# Design review: a minibinder for a DUF4265 domain-containing protein

The target was a DUF4265 domain-containing protein from Micromonosporaceae.

Target sequence: MTSAADHPPPAGQGLVMVRFGLTRDPDSRAPDSGWPHPVDSEGLWAGPLGDGRYRLENTPWFAENLSNQDIVEAVEHEGTRWITRKAHWSGHLTVRVTHRDPLDPAVVLDPAAVLDAFADLGVRGESAAPAYRIIALDIPPDADLRAILSRLRSGRSDGTWDFEEACVSTEWRGR

Starting binder sequence: KIVNIMEDDDGRPYAQASIDSLDSEDLKVIYDGKIYDFDGEIDKEEKKLRLKIDDEEKEVEVR

Folding the sequences together gives this model.
Amino acid sequence: MTSAADHPPPAGQGLVMVRFGLTRDPDSRAPDSGWPHPVDSEGLWAGPLGDGRYRLENTPWFAENLSNQDIVEAVEHEGTRWITRKAHWSGHLTVRVTHRDPLDPAVVLDPAAVLDAFADLGVRGESAAPAYRIIALDIPPDADLRAILSRLRSGRSDGTWDFEEACVSTEWRGR
Amino acid sequence: KIVNIMEDDDGRPYAQASIDSLDSEDLKVIYDGKIYDFDGEIDKEEKKLRLKIDDEEKEVEVR
Repeated sequence: MTSAADHPPPAGQGLVMVRFGLTRDPDSRAPDSGWPHPVDSEGLWAGPLGDGRYRLENTPWFAENLSNQDIVEAVEHEGTRWITRKAHWSGHLTVRVTHRDPLDPAVVLDPAAVLDAFADLGVRGESAAPAYRIIALDIPPDADLRAILSRLRSGRSDGTWDFEEACVSTEWRGR
Repeated sequence: KIVNIMEDDDGRPYAQASIDSLDSEDLKVIYDGKIYDFDGEIDKEEKKLRLKIDDEEKEVEVR
């Protein structure tokens, strides 16, 4: 049995689904660190650009090193468009806010509250289904990286959340 | 099951997967725009895939 996490389609016309291959962690409910892979693939909506290239219109929940608005290449295999490489990084960053204790089912992050905590900095995002406990933040180019990182670290320090850097710049890592 | 072989900023190949969930007899890999049947070995201790693609040996870190 193959499981998948598909994003809902964003606003827009002419989008098609591209899929990033993952390997489901058989102990996905009990990972002790990092981001669990509870599914065998992640489906992202994208705008076709021609010649096998697509512009992503979602912020990934599980795929690493990909961001909203990235241009990817994909090939069709058995009716599915599989992402095969990142052709052009958009300059957007992807940071994922997660449950501080992934093993404690009683601790719940409110996706709306998380997204509202960064909205004034131009950060948007997408919440996965509650069972996955992941809120993916889309950090646009030219965002105030120091302010965003300070808020992320503050929430980690006071136990409100944890976060993981899925696709970040050298400037971000230098801070 | 399909895993993507990506390149990091240094051009080194890696795959995003749970190494313990990979089965060499039921695995396809995406490499450089193409999909291949896995032809190689899974090193679970070192978290690496050692495989042949187009008659070339590749070593891929699994993260």

All structures and binding changes described here were computational predictions, not experimental observations.

## Step 1: K1I and I30V

Binder K1 formed a salt bridge with target D40, and binder I30 rested against target W82 and T84. The model suggested that K1I with I30V hindered recognition of the target. No reliable complex emerged, so the loss of a charge pair and a methyl group were only possible causes. The starting design was kept.

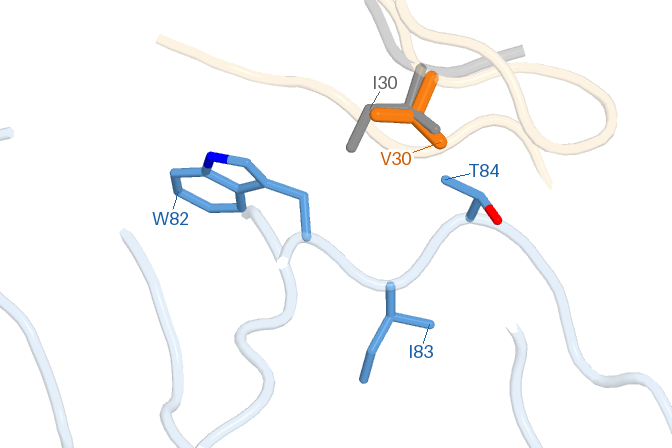
I30V beside target W82, I83 and T84, with the old side chain gray, the new one orange and target residues blue. In every panel, a dashed line is a polar contact in that particular model; only those that persist from model to model count as bonds in the text.

## Step 2: E7Q, Y14F and A17D

Binder E7 grazed target N65, Y14 lay near target E64 and N65, and A17 brushed target T23 and H37. The three swaps gave a predicted affinity loss and were dropped. The binder's placement was uncertain, and those faint original contacts did not explain the result.

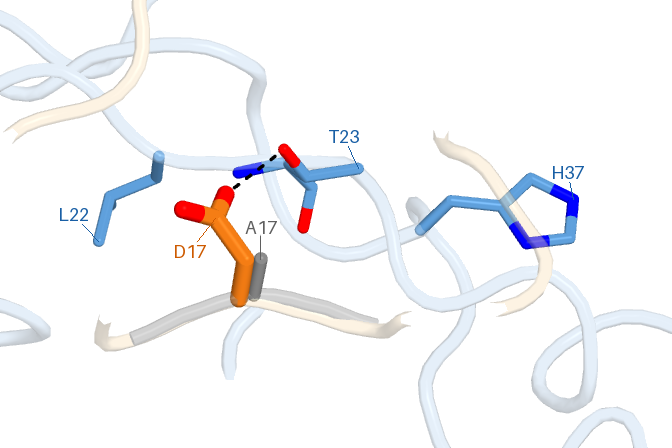
A17D with target L22, T23 and H37.

## Step 3: Q16N and I35V

Binder Q16 hydrogen-bonded to target H37 and the backbone of F62 and E64, while I35 contacted target V75, H77 and W82. As a result of Q16N and I35V, predicted affinity was lost, and neither was kept. There was no dependable structure, but the shorter side chains may have failed to reach their partners.

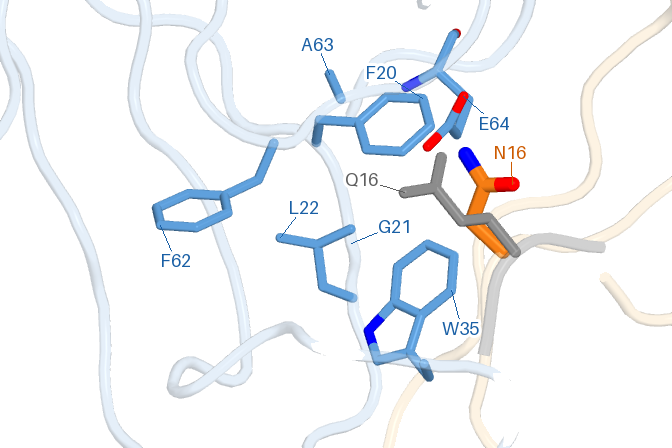
Q16N among target L22, F62, A63 and E64.

## Step 4: I2L, M6K and S18H

Binder I2, M6 and S18 touched target W82, F20 and D25, respectively. Modelled binding by this variant trailed that of the best design so far, still the starting sequence. Its binding mode was unresolved, although placing a charge against target F20 was one plausible cost.

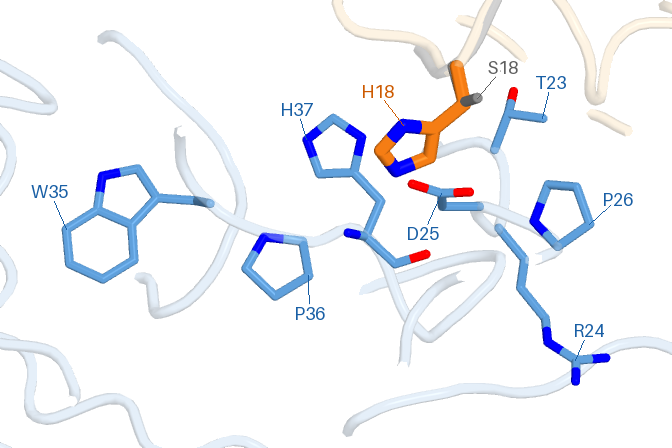
S18H, overlaid on the earlier design's pose, near target T23, R24, D25 and P26.

## Step 5: S18D and G33Q

In the binder's loops, S18 lay against target D25, and G33 skimmed target V75 and T84. Compared with the best design so far, S18D with G33Q was predicted to reduce affinity and was set aside. The complex could not be modelled reliably, but D18 may have repelled target D25.

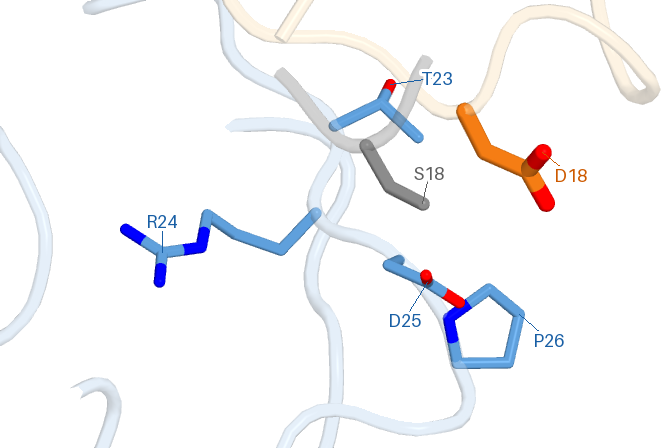
S18D beside target T23, R24, D25 and P26.

## Step 6: E7S and S18Y

Binder E7 had only marginal contact with target N65, and S18 adjoined target D25. The model suggested that E7S with S18Y impaired recognition, so both were discarded. No clear docking emerged. Tyrosine may have been too bulky where the binder and target loops met.

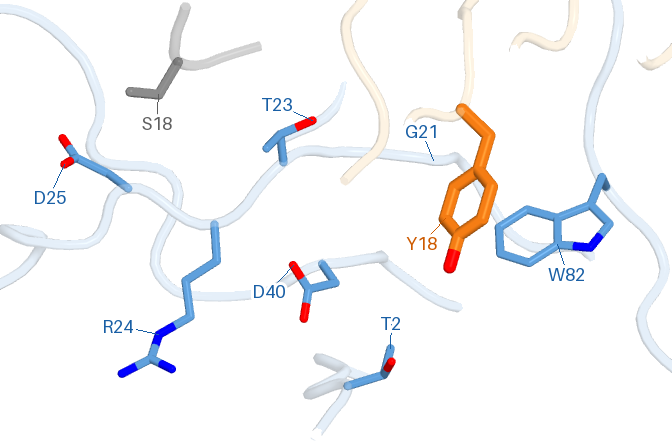
S18Y, overlaid on the earlier design's pose, with target T23, R24, D25 and D40.

## Step 7: I2W and L22T

Binder I2, on the first strand, leaned on target W82, and binder L22 touched target T23. The I2W and L22T variant showed a predicted affinity loss and was not retained. Without a trustworthy structure, crowding at position 2 could not be distinguished from reduced hydrophobic contact at position 22.

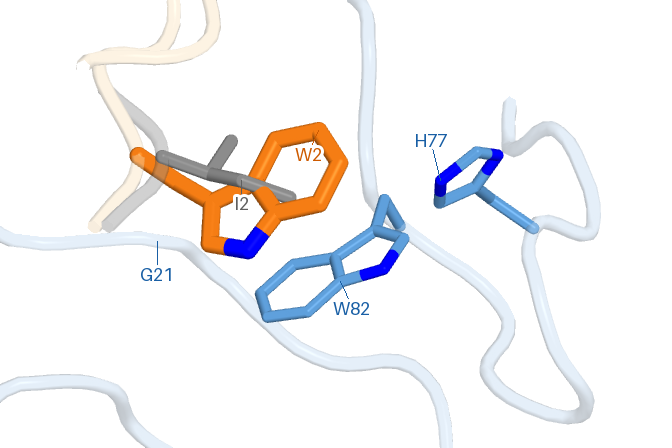
I2W near target G21, H77 and W82.

## Step 8: I2S, A17K and S18A

Binder I2 met target W82, A17 lay close to target T23 and H37, and S18 met target D25. With these three swaps, computed affinity fell, and the starting design stood. The geometry was uncertain, though serine would have offered target W82 little nonpolar surface.

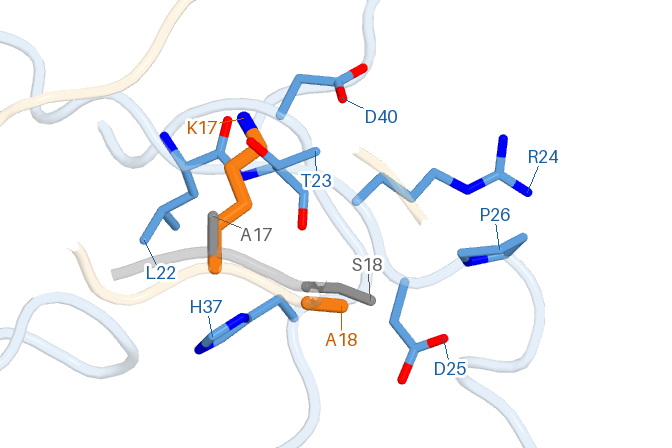
A17K and S18A, overlaid on the earlier design's pose, near target T23, D25 and H37.

## Step 9: I2Y, M6N and Q16R

Binder I2 contacted target W82, M6 covered target F20, and Q16 sat among target L22, H37, A63 and E64. Predicted binding by the I2Y, M6N and Q16R variant far surpassed that of the best design so far, and all three swaps were carried forward.

Binder R16 traded glutamine's hydrogen bonds for salt bridges with target E64 and E164, despite the nearby positive charge of target R96. Y2 hydrogen-bonded to target H77 and E78, lay against H77 and W82, and paired its backbone with target L22. N6 only grazed target F20 and E64. Elsewhere, binder N4 gained a backbone bond with target G21, and D9 settled against target R173. Arginine's reach to two acids plausibly helped, but no swap was isolated.

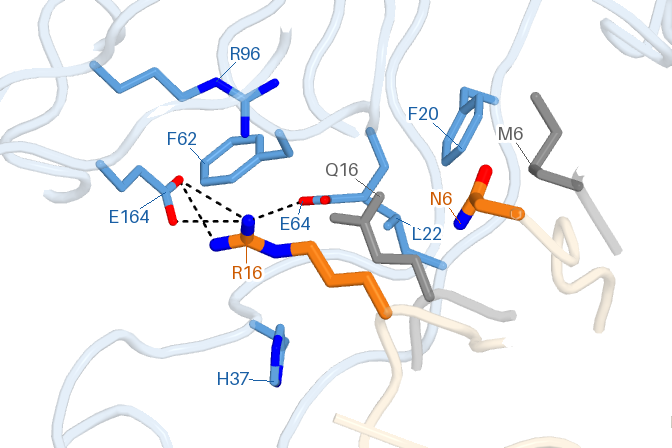
Q16R and M6N with target F20, H37, E64, R96 and E164.

## Step 10: Y2F, I35L and R63Q

Binder Y2 hydrogen-bonded to target H77 and E78, I35 touched target V75, H77 and W82, and the R63 backbone bonded to target H37. Against the best design so far, these swaps were predicted to reduce affinity sharply, and they were dropped. No reliable arrangement was found. The missing tyrosine hydroxyl could have mattered, as could either accompanying swap.

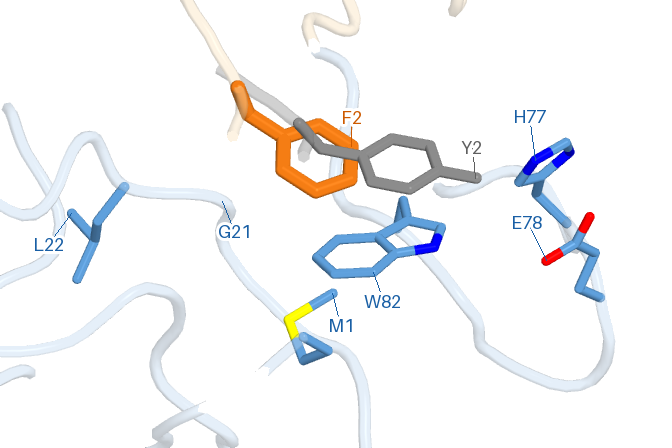
Y2F beside target L22, H77, E78 and W82.

## Step 11: Y2I and D9Q

Binder Y2 engaged target H77, E78 and W82, while loop residue D9 formed a salt bridge with target R173. The model suggested that Y2I with D9Q greatly hindered recognition, so the step 9 design remained.

Binder I2 kept the contact with target W82 and the backbone bond to target L22, but lost tyrosine's bonds to target H77 and E78. Q9 hydrogen-bonded to target R173 without pairing its charge. Either change could have contributed.

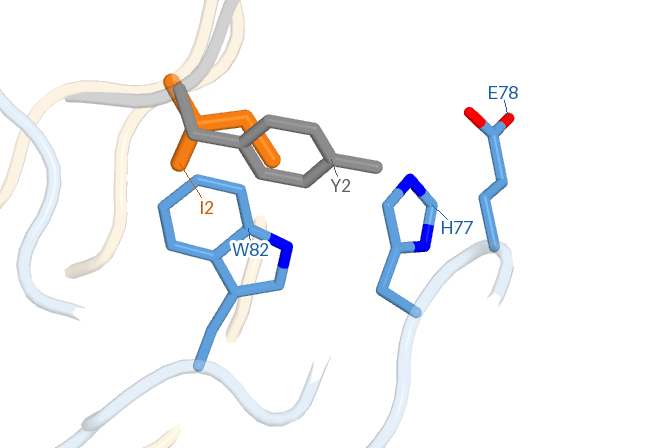
Y2I with target H77, E78 and W82.

## Step 12: Y14R, K28R and I30V

On the binder's strands, Y14 hydrogen-bonded to target E64, K28 touched target H77, and I30 spanned target W82 and T84. This variant gave a large predicted affinity loss and was discarded.

Binder R14 found no stable partner, and V30 no longer reached target W82. Those losses apparently outweighed the gains, including a salt bridge from R28 to target E78.

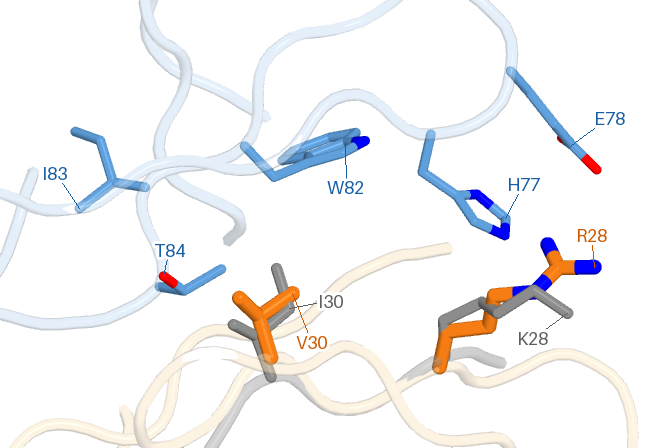
I30V and K28R near target H77, E78, W82 and T84.

## Step 13: R16L and A17G

Binder R16 bridged target E64 and E164, and A17 pressed against target T23. As a result of R16L and A17G, predicted affinity was gained, and both swaps were adopted.

Binder L16 gave up the salt bridges but nestled among target F20, L22, H37, A63 and E64. G17 made little contact itself, while the backbones of its neighbors L16 and S18 gained hydrogen bonds to target T23. Binder Y2 lost its backbone bond to target L22. Glycine may have freed the loop to align with the target backbone, though leucine's nonpolar contacts could also have helped.

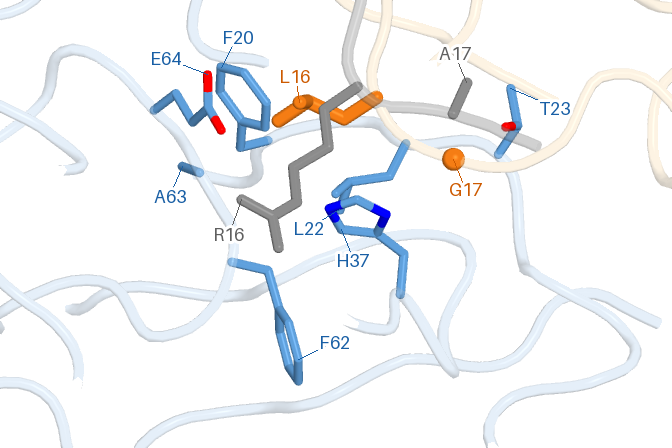
R16L and A17G among target F20, L22, T23, H37 and E64.

## Step 14: Y2I and L16R

Binder Y2 still bonded to target H77 and E78, and L16 occupied the site around target F20, L22 and H37. Computed binding by the Y2I and L16R variant surpassed that of the best design so far, and both were carried forward.

Binder R16 recovered the salt bridges to target E64 and E164, kept the backbone bond to target T23, and bonded to the backbone of target F62. I2 rested on target H77 and W82. Combining charge pairing with backbone pairing probably helped. This design differed from the step 11 variant only in having D9 and G17, suggesting that I2 could serve in a suitable context.

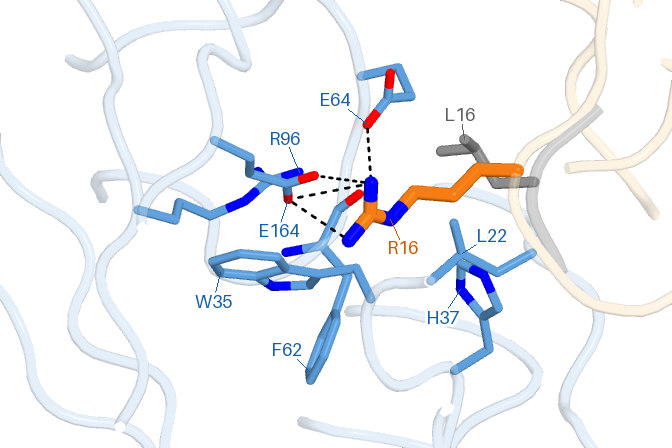
L16R with target H37, F62, E64, R96 and E164.

## Step 15: V3A and R63F

Binder V3 lightly contacted target G21, L22 and T23, and the terminal R63 brushed target H37. Compared with the best design so far, V3A with R63F was predicted to reduce affinity greatly, and neither was kept. The binder could not be placed reliably, and the slight original contacts did not explain so large a loss.

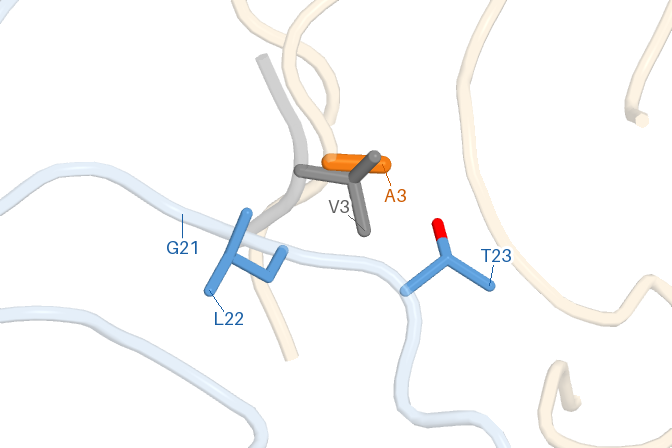
V3A beside target G21, L22 and T23.

## Step 16: S18Y, D20F and K34R

Binder S18 paired its backbone with target T23 and touched target D25, D20 contacted target P26, and K34 grazed target T84. The model suggested that these swaps severely hindered recognition, so they were dropped.

Binder Y18 still touched target D25, but both it and R16 lost their backbone bonds to target T23. F20 and R34 of the binder made no lasting contact. The bulky rings may have displaced the loop.

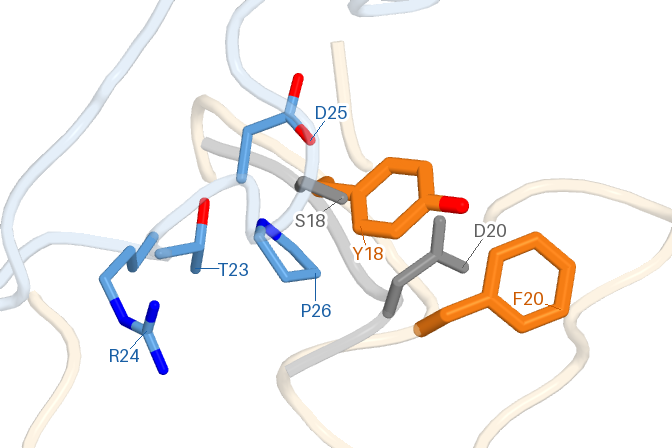
S18Y and D20F near target T23, R24, D25 and P26.

## Step 17: D9E and G33N

Binder D9 formed a salt bridge with target R173, and G33 shared a backbone bond with target T84. The D9E and G33N variant showed roughly equal predicted affinity, and the best design so far was retained.

Binder E9 preserved the salt bridge. N33 exchanged the backbone pairing for hydrogen bonds to target E73 and T84 and contact with target R85, apparently an even trade.

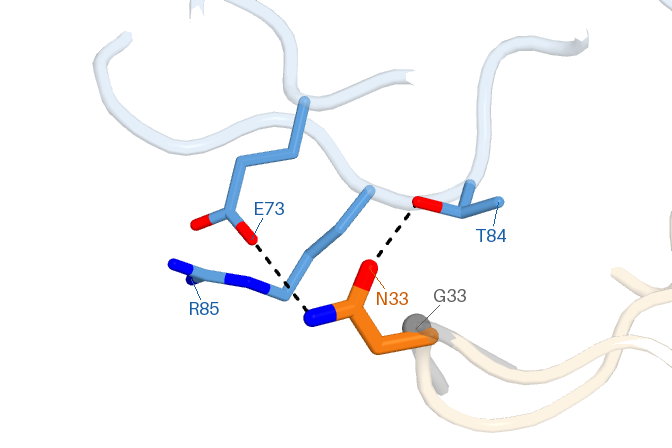
G33N with target E73, T84 and R85.

## The resulting design: M6N, Q16R and A17G

The overall best design came from step 14. It had a confidently modelled interface and was predicted to bind far better than the start.

Final binder sequence: KIVNINEDDDGRPYARGSIDSLDSEDLKVIYDGKIYDFDGEIDKEEKKLRLKIDDEEKEVEVR

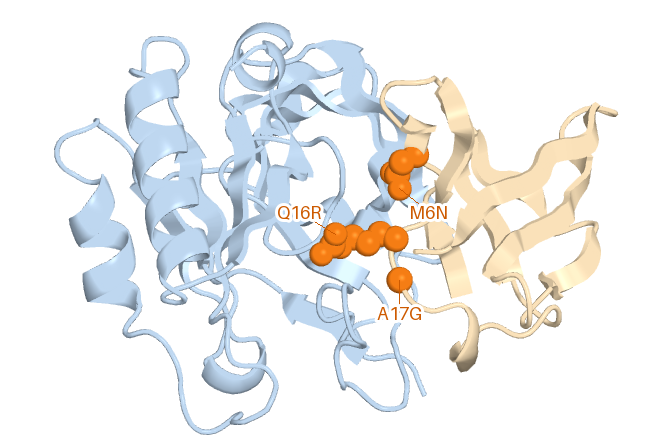
The final complex, with the target pale blue, the binder pale orange and the side chains that differ from the start as orange spheres.

## What the predictions favored

The predictions favored arginine at binder position 16, reaching target E64 and E164, although leucine also fitted. They favored small neighbors, G17 and S18, with the loop backbone bonded to target T23. On the first strand, K1 paired with target D40, the unvaried N4 bonded to the backbones of target G21 and I83, and isoleucine or tyrosine at position 2 covered target H77 and W82. The preferred designs also had an acid at position 9 for target R173, Y14 for target E64, I30 against target W82 and T84, and I35 against target V75 and H77.

The predictions disfavored variants that replaced binder S18, shortened I30, altered Y14 or I35, or removed the charge at position 1 or 9. Because every step combined swaps, these were cautions about combinations rather than established single-residue effects.